The starting design is a 64-residue minibinder of three helices, and the prediction cannot place it with any certainty on its target, a cysteine methyltransferase from Micrococcaceae.

Target sequence: MRTEYVEAVLELAAMVPAGTAVAYGDVAELLGAGGPRQVGSVMSHHGSAVPWWRILKANGDAPPGHEREALGLYLAEGTPLHGSYLAYQRTGEGRWRVDLAAARWAPTEEEFEQIDALAVRLERELRTLSVPTDEMSV

Starting design: MSREELKRLKRELHAVEDPNSPEGRMKRFEIIVEATPLFFQLGEEAGIEVTEEDFFEWIKSPEQ

This is the structural model for those sequences.
Amino acid sequence: MRTEYVEAVLELAAMVPAGTAVAYGDVAELLGAGGPRQVGSVMSHHGSAVPWWRILKANGDAPPGHEREALGLYLAEGTPLHGSYLAYQRTGEGRWRVDLAAARWAPTEEEFEQIDALAVRLERELRTLSVPTDEMSV
Amino acid sequence: MSREELKRLKRELHAVEDPNSPEGRMKRFEIIVEATPLFFQLGEEAGIEVTEEDFFEWIKSPEQ
């Protein structure tokens, strides 16, 4: 995975505000590079220093293997949730998800200018490298 | 109703002028955000498991 791509994904993830979230595919679309699988790989291997719980599956499932920790963070931030999250918090039983339709980050104009600048920078960095761009698409 | 709304959003996605400009990318993202729950809802209603890759390919595919 290209270092420039990893850094861009992490920079974008760091921009997602508390109480909001985006899908892995949203990150790829905002950057104009890669896809949900590539974003998921970056978050899995490099995401510990950014608000990783705010980047999740489009169906609202928390990052796999981190459901209890993520729930605590979502509740602390006021992230909209579906399902039996209070029962889950109390007993460990119950199905819950982030209500992504309600939680979805809606960037302000200023935030979107920053996102666009990041995406333009990434495109420039990838264009100037000698490695095949298809590796970023897979 | 979700199917017709999703078709409308697909047409809007393909109609975005200058999609690589800041305004065009913002408009594309707004459409994609709106389409996301509808796409997965249609899969659930049809009893078909759909993935984020399926949605991402739907976004990239030509208007159908």

All structures and outcomes here come from computation, not from experiment. Each candidate makes one substitution in the best design so far.

## Candidate 1: L13R

Scoring of L13R against the target places its predicted binding far above that of the starting design. The binder now takes a definite position, with Arg13 in its first helix forming a salt bridge to target Glu29. Leucine cannot make this charge pair, which probably helps fix the binder's orientation. L13R is carried forward.

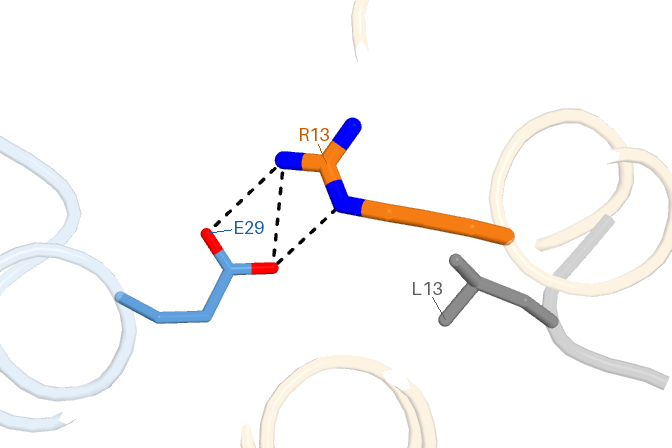
L13R beside target Glu29, with the old side chain in gray, the new one in orange and the target in blue. The close-ups each come from a single predicted structure, whose polar contacts are dashed; some don't hold up in repeat predictions, and the text doesn't count them.

## Candidate 2: E53L

Under E53L, the interface is predicted to become much weaker. Glu53, in the binder's third helix, rests against target Pro36 and hydrogen-bonds to the backbone of target Arg37. A leucine side chain cannot form that bond and only grazes Pro36, which likely explains the loss. Glu53 stays.

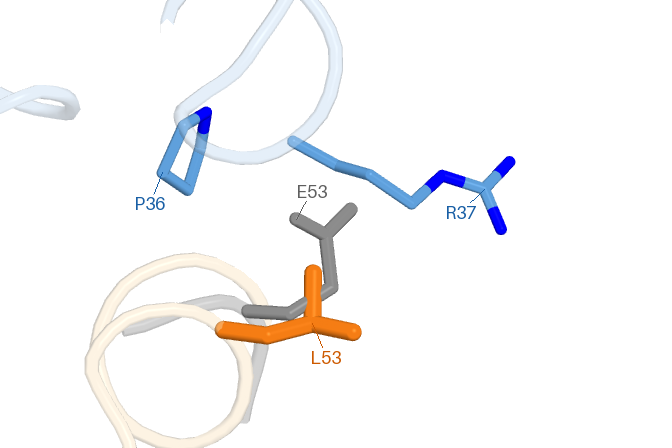
E53L with target Pro36 and Arg37.

## Candidate 3: T36S

The binder is altered by T36S, and its modelled grip loosens. In the second helix, Thr36 just brushes target Ala58, while serine just brushes target Arg104. Elsewhere, binder Arg25 and Arg28 lose their packing against target Leu30 and Glu29, respectively, so the cost of removing the methyl group may be indirect. Thr36 stays.

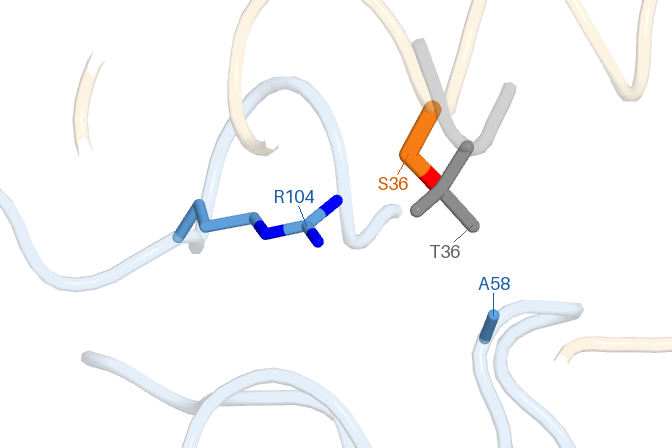
T36S with target Ala58 and Arg104.

## Candidate 4: R28H

With R28H, predicted binding weakens. Arg28, in the binder's second helix, lies against target Glu29, which histidine hardly reaches, and binder Arg25 also comes away from target Leu30. A shorter, mostly neutral side chain seems less suited to this acidic neighbor. Arg28 stays.

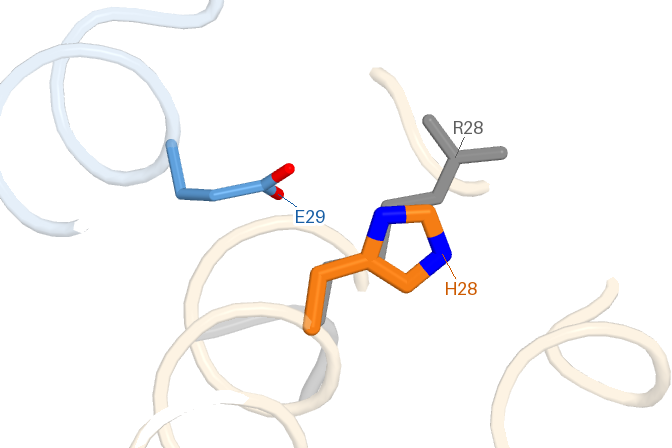
R28H with target Glu29.

## Candidate 5: K10R

Scoring places K10R about level with the best design so far in predicted binding. Neither lysine nor arginine makes a lasting contact with the target from this first-helix position, and the charge is unchanged. The substitution is not kept.

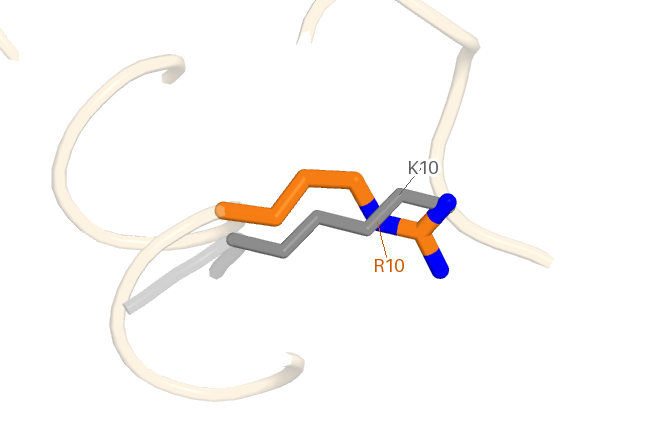
K10R, with no target residue near enough to be drawn.

## Candidate 6: K60R

Under K60R, the interface is expected to become stronger. Lys60, late in the binder's third helix, only skims target Gly34, whereas arginine hydrogen-bonds to the backbone of that loop residue. The longer reach and extra donors of the guanidinium group plausibly allow the bond. K60R is carried forward with L13R.

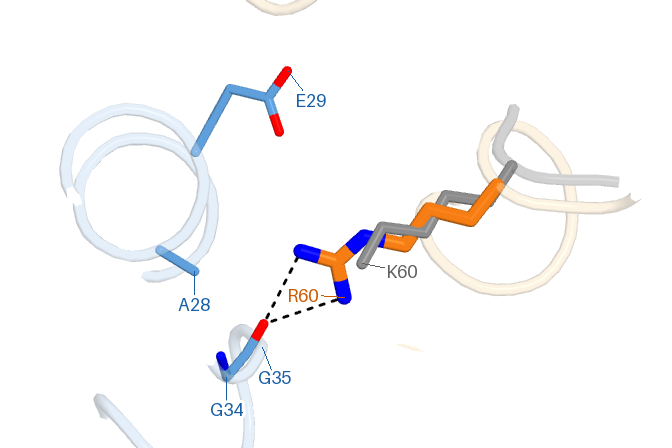
K60R with target Ala28, Glu29, Gly34 and Gly35.

## Candidate 7: R13L

R13L returns the binder's position 13 to leucine, and the computed grip loosens greatly. The salt bridge to target Glu29 disappears, and leucine finds no stable partner. Binder Arg60 pairs with Glu29 instead, giving up its bond to target Gly34, an exchange that apparently cannot make up the loss. Arg13 stays.

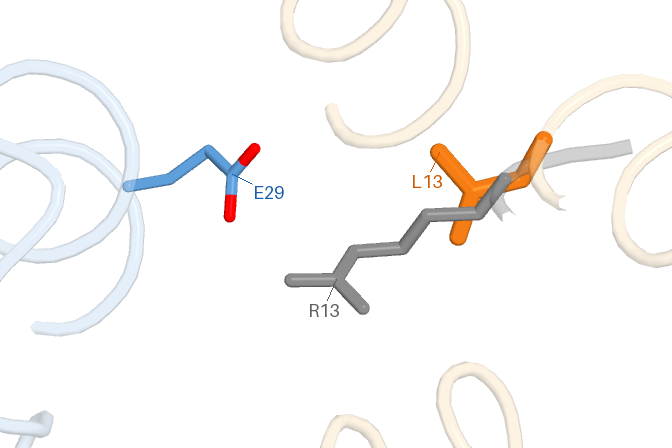
R13L with target Glu29.

## Candidate 8: F29P

With F29P, predicted binding weakens sharply. Phe29, in the middle of the binder's second helix, sits against target Asp26, Leu30 and Pro107. With proline, the binder has no reliable placement. Proline removes the ring and tends to disrupt a helix, and either effect could be responsible. Phe29 stays.

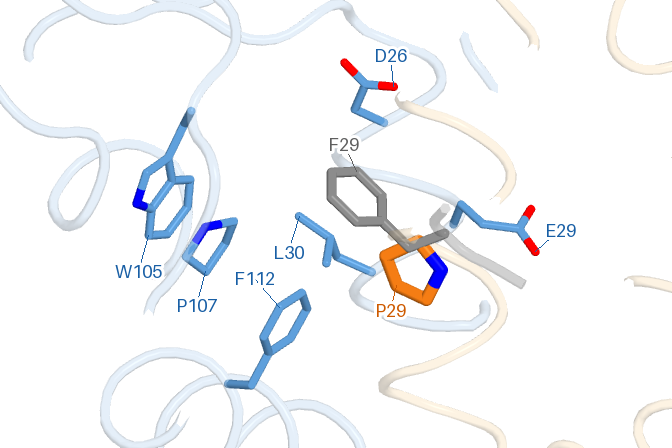
F29P with target Asp26, Glu29, Leu30, Trp105, Pro107 and Phe112.

## Candidate 9: P22L

Scoring of P22L puts its predicted binding above that of the best design so far. At the start of the binder's second helix, Pro22 contacts only target Asp116. Leucine spreads across target Phe112, Glu113 and Asp116, and its backbone hydrogen-bonds to Asp116. The gain may come both from the larger nonpolar side chain and from the backbone NH that proline lacks. P22L joins L13R and K60R.

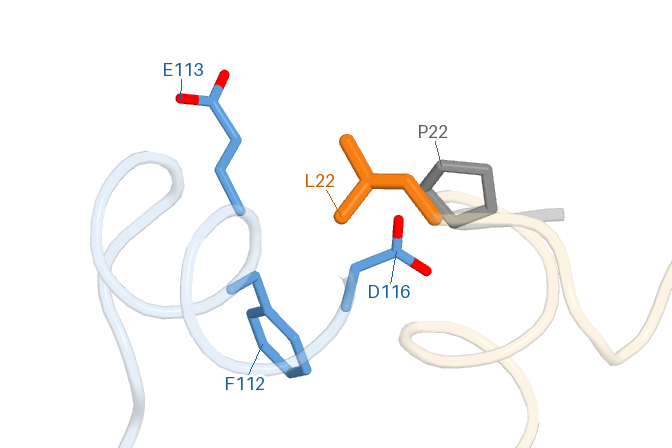
P22L with target Phe112, Glu113 and Asp116.

## Candidate 10: E52D

Under E52D, the modelled interface becomes neither clearly stronger nor weaker. Glu52, in the binder's third helix, hydrogen-bonds to the backbones of target Gly25 and Ala58 and nestles against target Pro36 and Ala58. The shorter aspartate loses the Gly25 bond but keeps the rest and adds contact with target Lys57, while binder Phe40 meets target Asn59. These changes appear to cancel, and Glu52 stays.

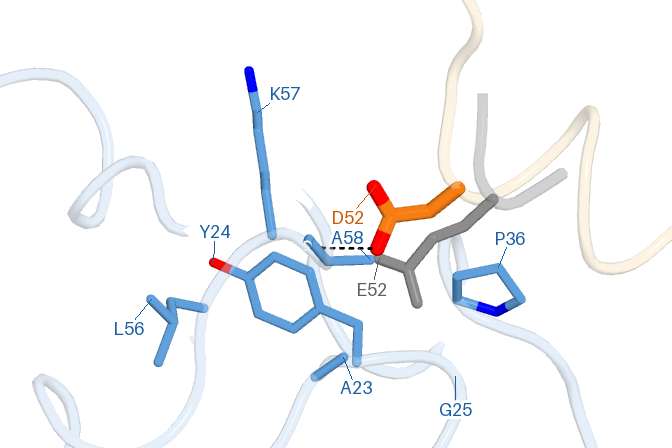
E52D with target residues including Gly25, Pro36, Lys57 and Ala58.

## Candidate 11: R25E

The binder is altered by R25E, and its predicted hold is much looser. Arg25, in the second helix, lies along target Leu30 and Ala119 and forms a salt bridge with target Asp116. Glutamate touches target Phe112 instead and brings a negative charge close to Asp116, probably turning attraction into repulsion. Binder Leu22 also loses its packing against Asp116, and binder Arg60 switches from target Gly34 to Glu29. Arg25 stays.

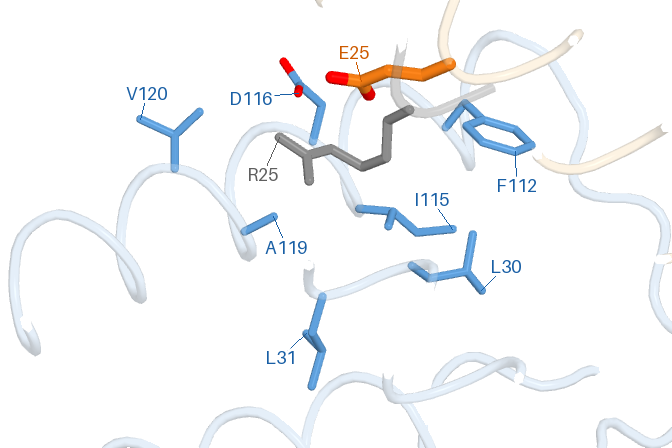
R25E with target residues including Leu30, Phe112, Asp116 and Ala119.

## Candidate 12: F29D

With F29D, computed binding falls steeply. In the best design so far, binder Phe29 covers target Asp26, Leu30, Pro107 and Phe112. With aspartate, no dependable bound arrangement emerges. Burying a carboxylate on this largely nonpolar patch, beside another acid, is likely costly. The substitution is dropped.

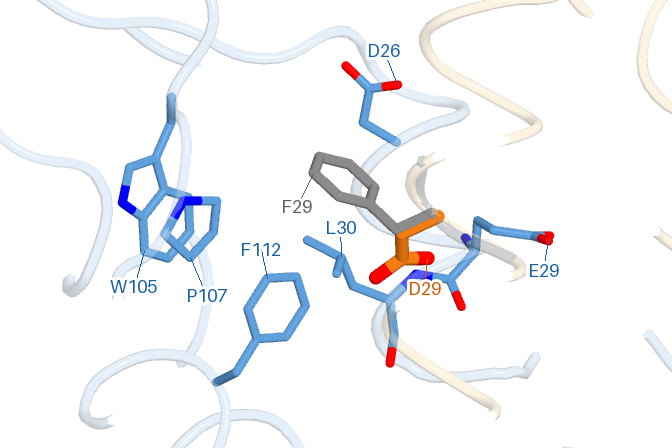
F29D laid onto the earlier design's pose, with target residues including Asp26, Leu30, Pro107 and Phe112.

## Candidate 13: F29V

Scoring places F29V far below the best design so far in predicted binding. Valine contacts target Glu29 and Leu30 but misses Asp26, Pro107 and Phe112. Binder Leu22 and Glu53 also lose packing against target Glu113 and Pro36, respectively. Nonpolar character alone seems insufficient, and all three replacements suggest that the ring's breadth matters. Phe29 stays.

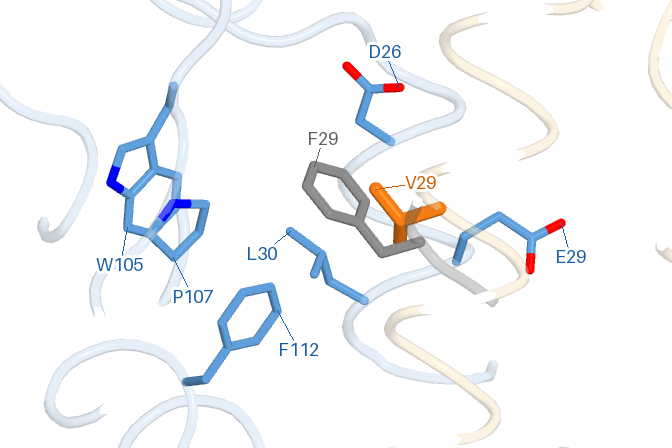
F29V with target Asp26, Glu29, Leu30, Trp105, Pro107 and Phe112.

## Candidate 14: R25Y

Under R25Y, the interface is predicted to become far weaker. Tyrosine hydrogen-bonds to the backbone of target Leu30 and lies against target Phe112, Ile115 and Asp116, but the salt bridge to Asp116 is gone, as is binder Leu22's packing there. Taken with R25E, this suggests that the positive charge is worth more than new packing. Arg25 stays.

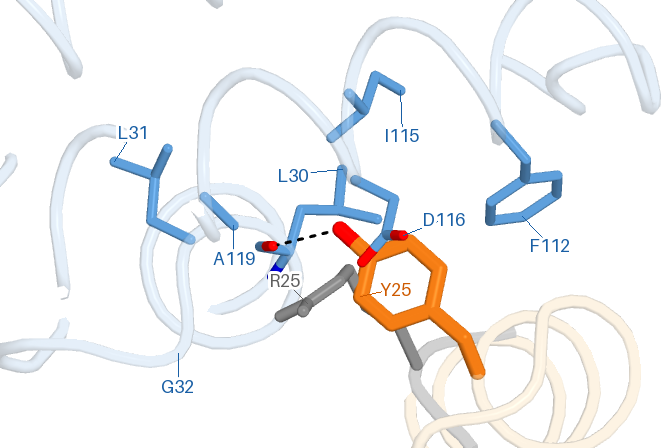
R25Y with target residues including Leu30, Phe112, Ile115 and Asp116.

## Candidate 15: F56W

F56W alters the binder, and its modelled grip slackens greatly. Phe56, in the third helix, rests on target Gly25 and Pro36. Tryptophan keeps both and adds target Glu29, but binder Leu22, Arg25 and Ile32 lose packing against target Asp116, Ala119 and Glu29, respectively. The larger ring may shift how the second helix sits. Phe56 stays.

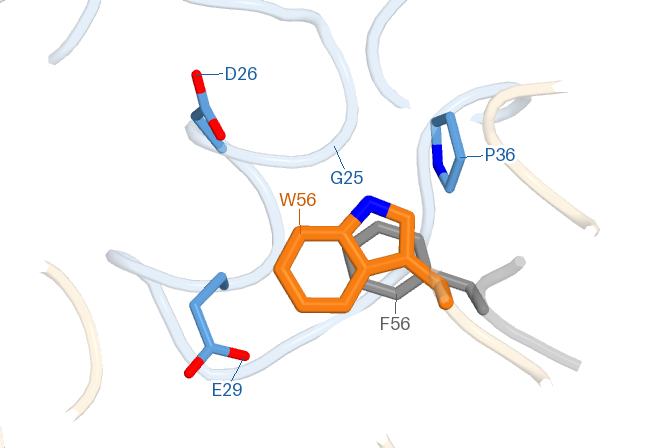
F56W with target Gly25, Asp26, Glu29 and Pro36.

## Candidate 16: F56L

With F56L, binding is expected to weaken severely. Leucine still meets target Gly25 and Pro36, so the local contacts do not explain the drop. Farther away, binder Arg25 leaves target Ala119 and binder Phe29 leaves target Pro107. New salt bridges, from binder Glu53 to target Arg37 and from binder Arg60 to target Glu29, do not compensate. Phe56 stays.

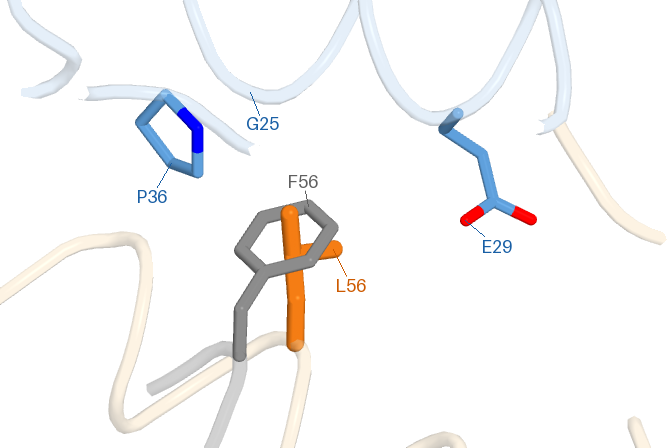
F56L with target Gly25, Glu29 and Pro36.

## Candidate 17: E52Y

Scoring of E52Y leaves its predicted binding far below that of the best design so far. Binder Glu52 bonds to the backbones of target Gly25 and Ala58, whereas the tyrosine variant cannot be placed with confidence. A bulky neutral ring probably fits poorly where a carboxylate accepts backbone hydrogen bonds. Glu52 stays.

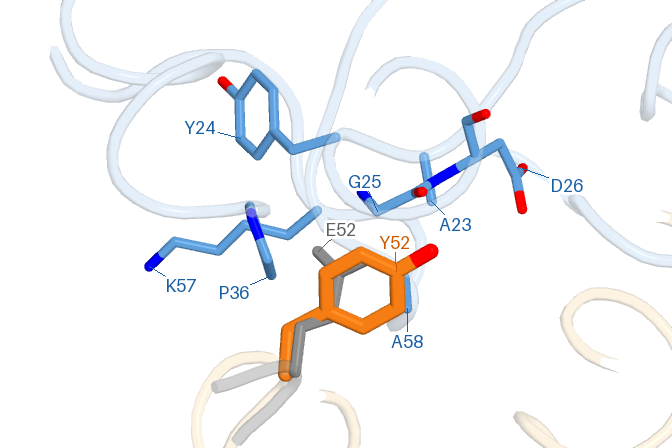
E52Y laid onto the earlier design's pose, with target residues including Gly25, Pro36 and Ala58.

## Candidate 18: I32F

Under I32F, the computed interface becomes weaker. Ile32, in the binder's second helix, leans on target Glu29, and phenylalanine also reaches target Gly25. Although some other contacts appear, binder Leu22, Arg25 and Glu53 lose packing against target Asp116, Ala119 and Arg37, respectively. The added bulk may unsettle the wider fit. Ile32 stays.

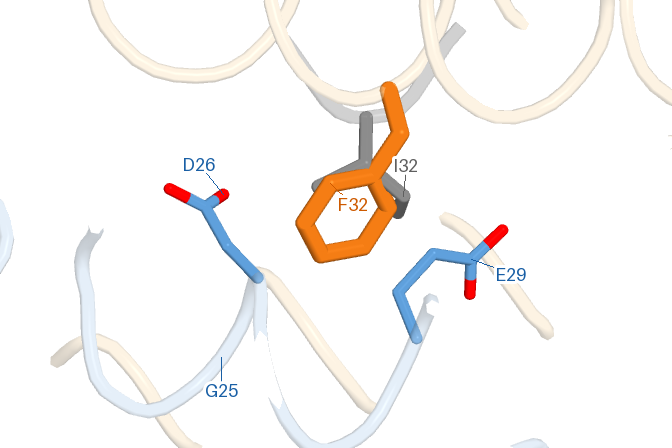
I32F with target Gly25, Asp26 and Glu29.

## Candidate 19: E52R

The binder is altered by E52R, and its predicted grip is far looser. Where glutamate holds the backbones of target Gly25 and Ala58, arginine leaves the binder without a well-defined position. Since aspartate is tolerated and tyrosine and arginine are not, the site appears to need a compact, acidic hydrogen-bond acceptor. Glu52 stays.

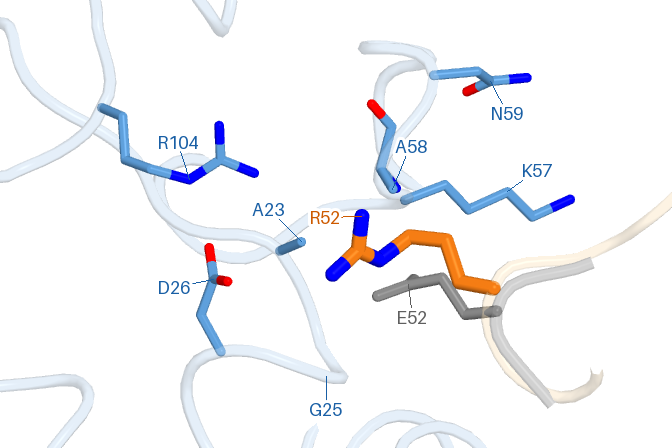
E52R laid onto the earlier design's pose, with target residues including Gly25, Lys57, Ala58 and Arg104.

## The final design and what the target wants

The best design overall carries L13R, P22L and K60R. Its interface is modelled with confidence, and it is predicted to bind far better than the starting design.

Final sequence: MSREELKRLKRERHAVEDPNSLEGRMKRFEIIVEATPLFFQLGEEAGIEVTEEDFFEWIRSPEQ

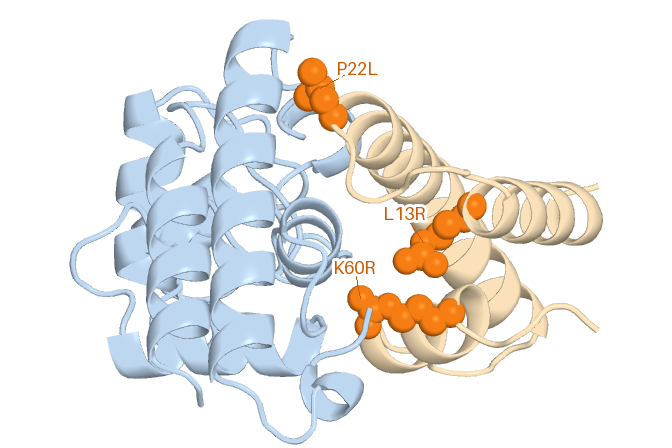
The final complex, with the target in pale blue, the binder in pale orange and the side chains that differ from the start as orange spheres.

The predictions favor a binder that meets two of the target's acids with arginines: Arg13 for target Glu29 and Arg25 for target Asp116. They also favor a broad aromatic ring at binder position 29, covering target Leu30, Pro107 and Phe112, and leucine over proline at position 22, against the target helix that carries Phe112 and Asp116. Binder Met26, Val33 and Phe40 touch target Phe112, Arg104 and Ala58, respectively, but their preferences are untested.

Along the binder's third helix, the predictions favor side chains that hydrogen-bond to the target's backbone: glutamate or aspartate at 52 for Ala58, glutamate at 53 for Arg37 and arginine at 60 for Gly34. At binder position 56, phenylalanine does much better than either the larger tryptophan or the smaller leucine.

The changes to avoid, by these predictions, are removing or reversing the charges at binder positions 13, 25, 52 and 53 and replacing the phenylalanines at 29 and 56. Histidine at 28, phenylalanine at 32 and serine at 36 carry smaller but clear costs. An added contact is best judged across the whole interface, because a larger side chain that touches more of the target locally can cost contacts elsewhere.